# Mutational analysis of a minibinder against a barnase inhibitor

The binder covered a surface of a betaproteobacterial barnase inhibitor where a largely hydrophobic helical face lay beside the C-terminal strand. The 72-residue minibinder met this surface mainly with its β-sheet. All structures, and all gains, losses and neutral effects, were computed rather than measured.

Target sequence: MKTVTLDGAAVKDEPSFHAECQRVFGFPTFYGGNMSAWVDCMGYLDEPDAGMSAVSVQLGEILVLEVKSADAFKSAAPSLWLAFLECVAFVNWRRVEAGARPILAVSAYA

Starting binder: GHIAQVVLVDKDGNMETYDVDSDDLEEFVEDFLEENVDDDDDVEIEEIETKYGKLYIITIDGKLYAYLQIVI

Predicted structure:
């Protein structure tokens, strides 16, 4: 199990969410800054040679995405918080549909 | 108590998100499994210990995919 921390207080809207994730994960400079791009990048966490994230996990390992100050994130952008949780679930669902294992979990205290 | 947030995903990728009292979480999971798992289903449960508490990821092969991501 590997843990990475997002600063929830840095998230006010979609651009700041994607900027914080790009900072933390080291997404490539061509990162589109949208949830479709985010989902694609997260699907490659166990494939570091794909160049989609500087953060990686071993095969069968789950990345725990810790959200610091999650109450600030939820208060500032409640619809984005819901979309974020659902996209995490969608990353896992798409992997399981393709015969892979879940790769991502969210840990937050609000 | 604290609120756990649960995301359920069906086999077509349709999602519903629920707020569940963290004190009721084990009962919620048990009820969910009883309602959605048949005897011949493969169920896989990942229990993850984090600094904020336990998280659960549950998959039910061949019927319903349920991802219980808990924010406590």
């Amino acid at each position: 199990m590997k843990t990475v921390t997002l600063d929830g207080a840095a998230v006010k809207d979609e651009p700041s969410f994607h900027a914080e994730c790009q900072r933390v994960f080291g997404f490539p400079t061509f990162y589109g800054g949208n949830m479709s791009a985010w989902v694609d990048c997260m699907g490659y966490l166990d494939e570091p040679d794909a160049g989609m994230s500087a953060v990686s996990v071993q095969l069968g390992e789950i990345l725990v995405l810790e959200v610091k100050s999650a109450d600030a994130f939820k208060s500032a952008a409640p619809s984005l918080w819901l979309a974020f949780l659902e996209c995490v679930a969608f990353v896992n669902w798409r992997r399981v549909e393709a015969g892979a294992r879940p790769i991502l979990a969210v840990s937050a205290y609000a | 108590g604290h609120i756990a947030q649960v995301v359920l995903v069906d086999k077509d990728g349709n999602m519903e998100t629920y707020d569940v009292d963290s004190d009721d979480l084990e009962e919620f999971v048990e009820d969910f499994l009883e309602e959605n798992v048949d005897d011949d289903d493969d169920v896989e449960i990942e229990e993850i210990e984090t600094k904020y508490g336990k998280l659960y990821i549950i998959t039910i092969d061949g019927k319903l995919y349920a991802y219980l991501q808990i924010v406590i």

Each mutant was made from, and compared with, the best binder so far, termed the working design.

(1) V9→Y/Y52→M was predicted to be strongly deleterious. Y9 kept its contact with target W93 and added A89, but M52 retained only target Y109, losing S107, A108 and a hydrogen bond to E66. Binder M15 also left target A89 and F90, so either mutation could have been responsible.

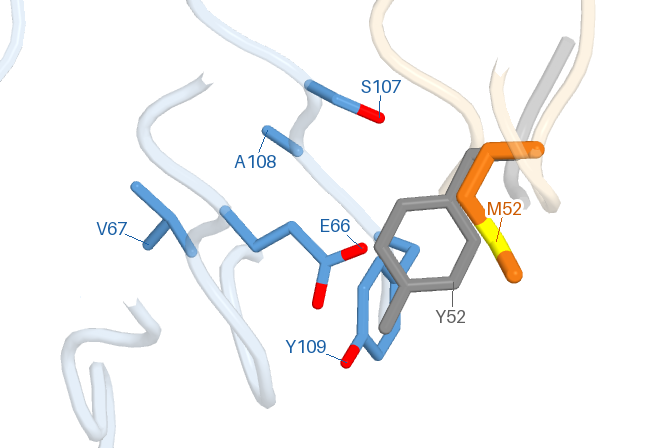
Y52→M near target E66 and S107–Y109, with the old side chain gray, the new one orange and target residues blue. Each close-up shows one of several predicted models, with close polar atoms joined by dashes; the discussion ignores those that don't recur across predictions.

(2) H2→V/Q5→Y was less likely to bind, by the model. Loop residue 2 lost target Y109, while position 5, in the first strand, exchanged a hydrogen bond to target W81 for one to K74. Binder V71 also parted from W81, suggesting poorer coverage of the target's aromatic residues.

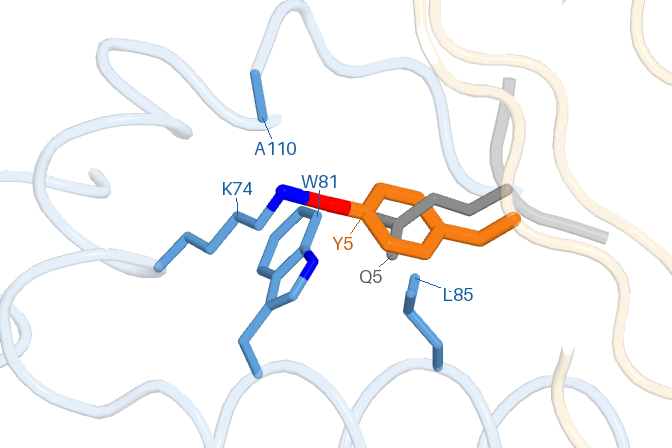
Q5→Y with target K74, W81 and L85.

(3) E46→K/Y65→F was predicted to be neutral and was not kept. Charge reversal removed a salt bridge to target R101 but preserved packing against I62, and binder Y65 had only grazed target W93. The salt bridge appeared dispensable.

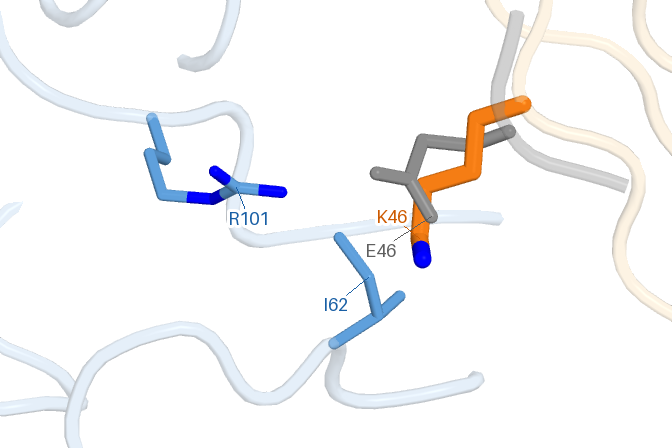
E46→K with target I62 and R101.

(4) K51→E/Y52→H was predicted to be beneficial and became the working design. The loop's own contacts did not explain this: E51 replaced a salt bridge to target E66 with like charges in proximity, and H52 touched only target Y109. A new backbone hydrogen bond between binder I70 and target A108 may have compensated.

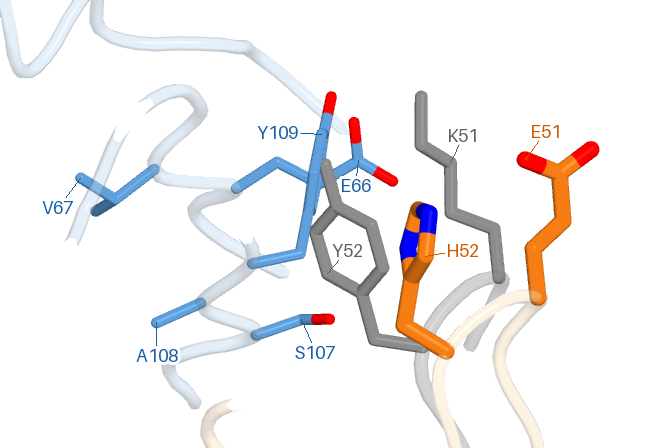
K51→E/Y52→H near target E66 and S107–Y109.

(5) Y67→R/I72→V made binding much less likely, by the model. In the fifth strand, Y67 had rested against target V88, A105 and V106 and hydrogen-bonded to the V106 backbone. Arginine made no lasting contact, plausibly because its charge suited this nonpolar patch poorly. Binder positions 70 and 72 also lost backbone hydrogen bonds to the target.

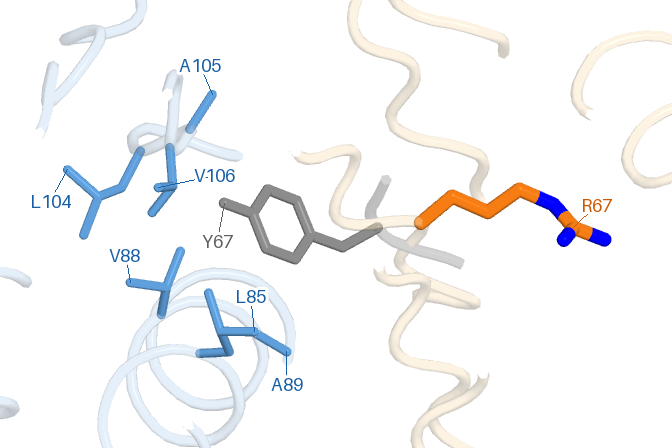
Y67→R with target V88, A105 and V106.

(6) V43→Y/G53→L was predicted to be deleterious. Position 43 stayed off the interface, whereas L53 reached target S107. Binder L55 lost target V106, and binder Y67 lost V88 and A105, suggesting that the added bulk disturbed existing packing.

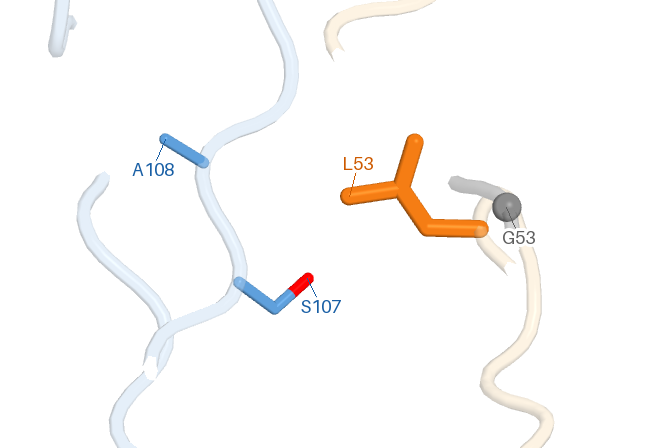
G53→L with target S107 and A108.

(7) H52→Y/L55→Q was more likely to bind, by the model, and became the working design. In the fourth strand, position 55 traded packing against target V106 and S107 for a hydrogen bond to the L104 backbone, a natural partner for an amide. The restored Y52 touched target S107 as well as Y109. The binder shifted, bringing its I48 onto target P102 and its T50 onto A105. Neither mutation could be credited alone.

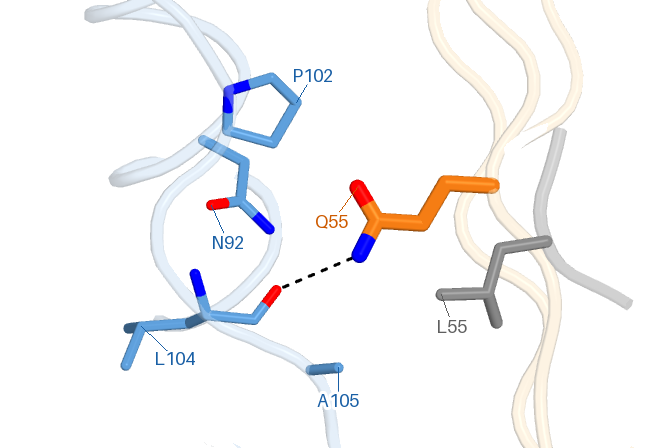
L55→Q near target N92, P102 and L104, with the old binder laid onto the new pose.

(8) G53→L/I72→N was predicted to be strongly deleterious. G53 had made no stable contact, and I72 had only brushed target A108. The mutant could not be placed reliably on the target, leaving no new contacts to interpret.

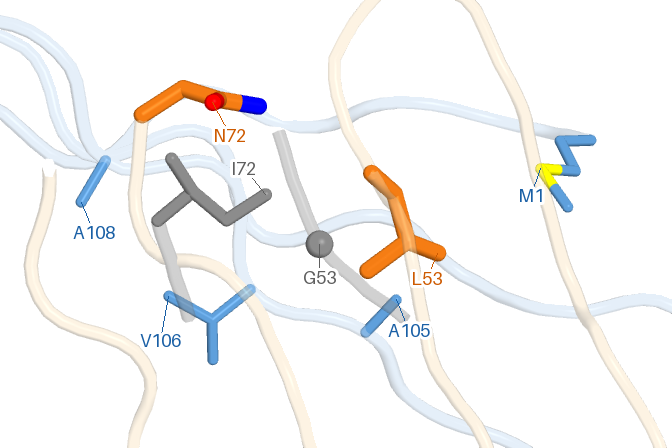
G53→L/I72→N laid onto the earlier design's pose, near target M1, A105, V106 and A108.

(9) Y52→H/G53→L was less likely to bind, by the model. H52 added a hydrogen bond to the target A108 backbone, and L53 met target A105. However, binder Q55 switched its hydrogen bond from target L104 to N92, perhaps because replacing the nearby glycine altered the strand's fit.

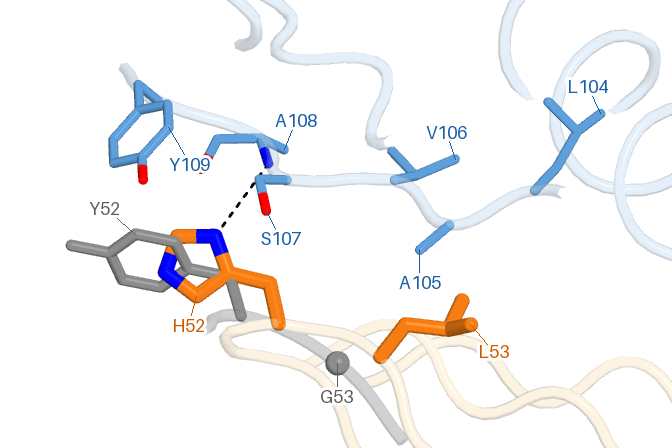
Y52→H/G53→L beside target L104–Y109.

(10) For L33→V/Q55→A, the predicted effect was strongly deleterious. Helical position 33 made no lasting target contact in either form. Alanine lost the hydrogen bond to target L104 and only skimmed A105 and V106, and the binder moved. Loss of the amide was a plausible cause, although an effect of V33 on the fold was not excluded.

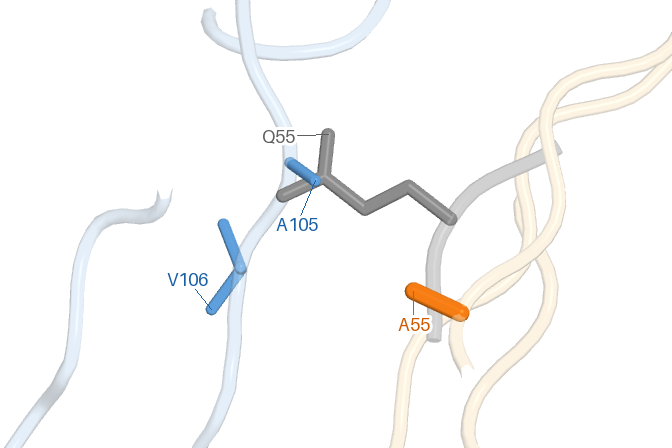
Q55→A near target A105 and V106, with the old binder laid onto the new pose.

(11) Q5→S/I72→N left binding about as likely, by the model, and was not adopted. Serine gave up the hydrogen bond to target W81 and most contact with L85, while N72, like isoleucine, scarcely reached target A108. This tolerance pointed toward G53→L as the main liability in mutant 8.

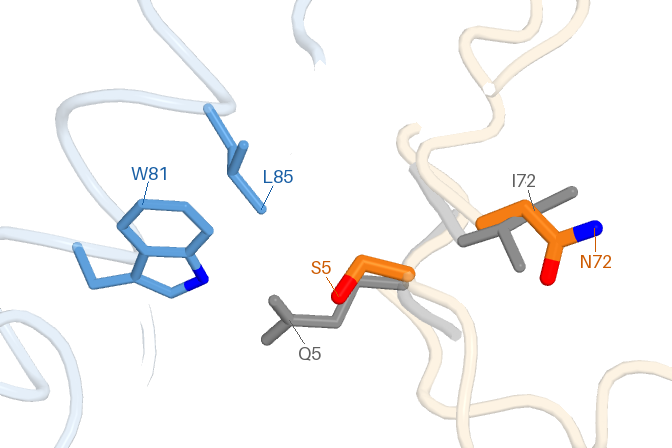
Q5→S/I72→N with target W81 and L85.

(12) Y52→I/L64→R was predicted to be deleterious. I52 left target Y109 and gained V64, A105 and V106, while R64 exchanged target E97 for W93 and hydrogen-bonded to the V96 backbone. Losses elsewhere may have outweighed these gains, as binder T17, T50 and I57 lost interactions with target E86, A105 and P102, respectively.

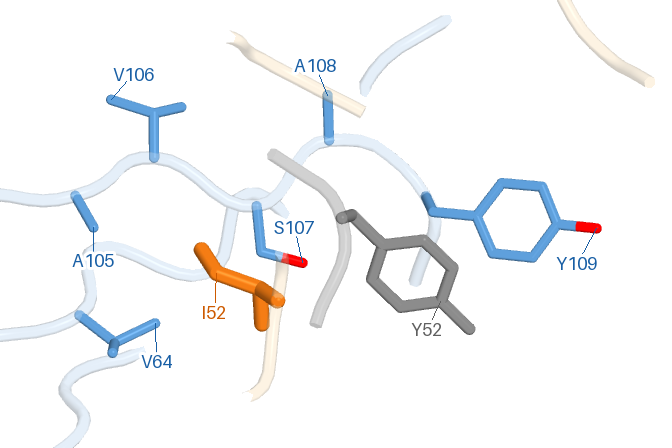
Y52→I with target V64 and A105–Y109.

(13) Q5→N/Q55→V was much less likely to bind, by the model. N5 and V55 touched target L85 and A105, respectively, but the hydrogen bonds to W81 and L104 disappeared and the binder shifted. Because mutant 11 had tolerated losing the W81 bond, V55 was the likelier cause.

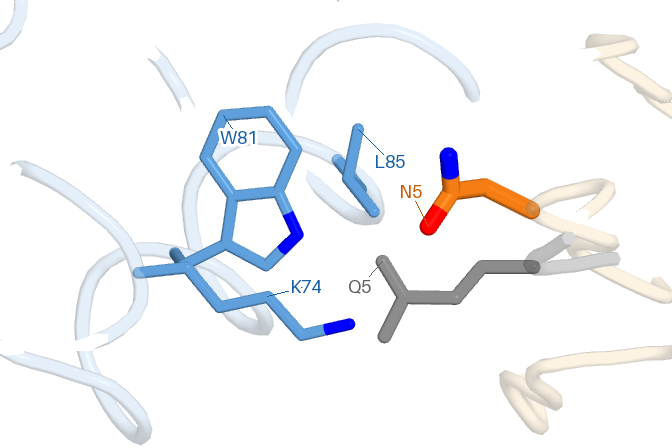
Q5→N with target K74, W81 and L85.

(14) K11→I/Q55→Y was predicted to be strongly deleterious. Position 11 remained at the fringe of target W93. Y55 kept a hydrogen bond to the target L104 backbone and added one to A105, although binder T50 lost A105. The contacts did not readily explain so large an effect, but bonding to L104 was evidently insufficient.

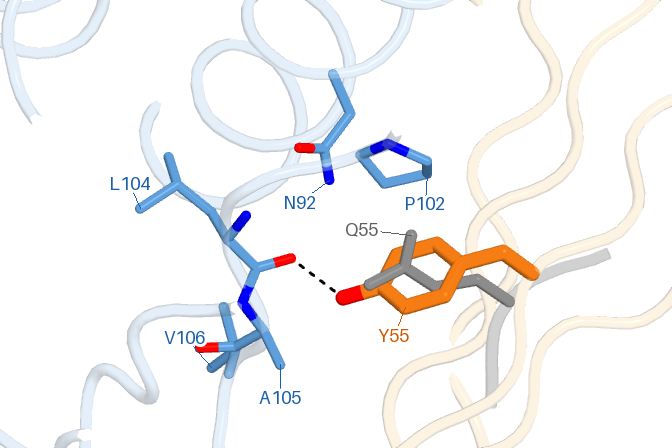
Q55→Y with target N92, P102 and L104–V106.

(15) D12→V/V71→I had a neutral predicted effect, and the working design stood. Position 12 still only grazed target W93, and I71 covered target L85 and V106 as valine had, suggesting room for either branched hydrophobic residue.

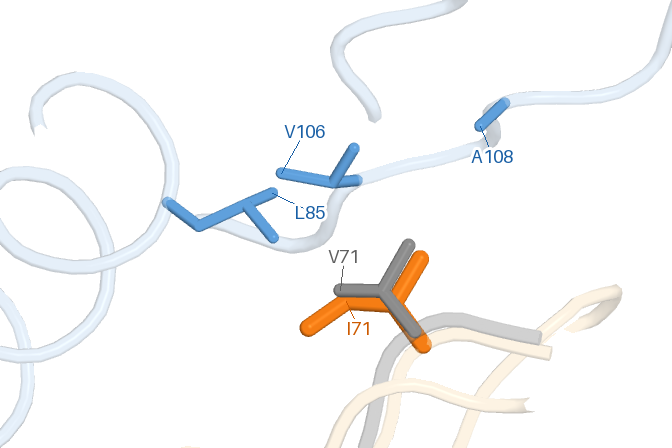
V71→I with target L85, V106 and A108.

(16) Y52→D/V71→I was neither more nor less likely to bind, by the model, and was not kept. I71 again preserved the valine's contacts. D52 lost target Y109 but formed a hydrogen bond to S107, which may have offset the missing ring.

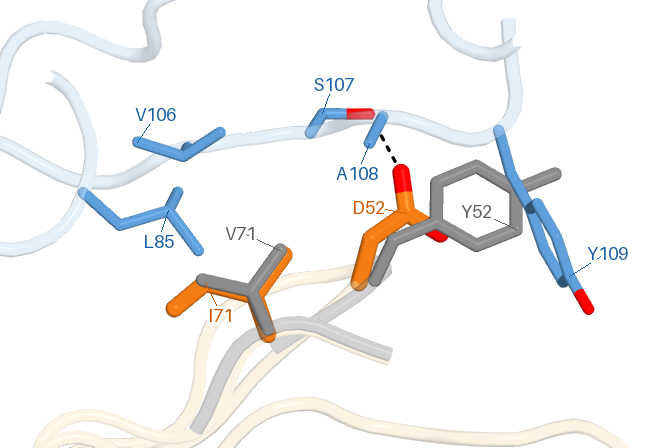
Y52→D/V71→I with target L85 and V106–Y109.

The best design overall was mutant 7, which was far more likely to bind than the starting binder, by the model. Because position 52 had reverted to tyrosine, its net change was K51→E/L55→Q.

Final binder: GHIAQVVLVDKDGNMETYDVDSDDLEEFVEDFLEENVDDDDDVEIEEIETEYGKQYIITIDGKLYAYLQIVI

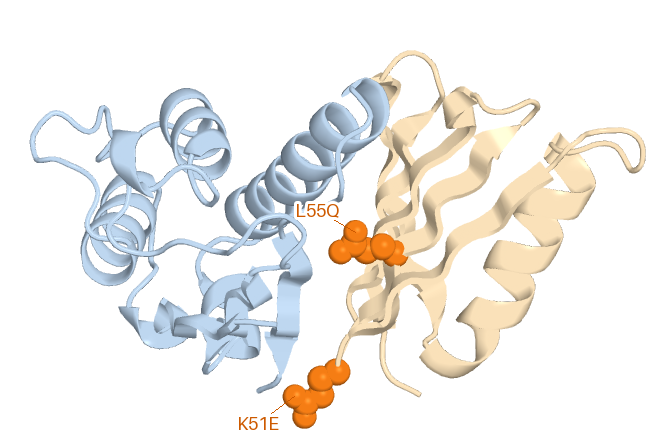
The final complex, with the target pale blue, the binder pale orange and the side chains of K51→E/L55→Q as orange spheres.

Taken together, the predictions favored a binder sheet with a largely nonpolar face. Binder V7, V9, M15, L64 and Y67 covered the target helix from L85 to E97, binder I48 and I57 met target P102, and valine or isoleucine at position 71 bridged target L85 and V106. Hydrogen bonds from binder T17, Y67 and Q69 to the helix supplemented this packing, although several of these positions were never varied.

Beside the target's C-terminal strand, the predictions favored glutamine at binder position 55, apparently for its shape as well as its bond to the target L104 backbone, together with glycine at 53. With E51 in the binder loop, either tyrosine or aspartate served at 52, and position 5 accepted glutamine or serine. The changes to avoid, each tested only alongside another mutation, were leucine at 53, alanine, valine or tyrosine at 55, and arginine at 67 or possibly 64.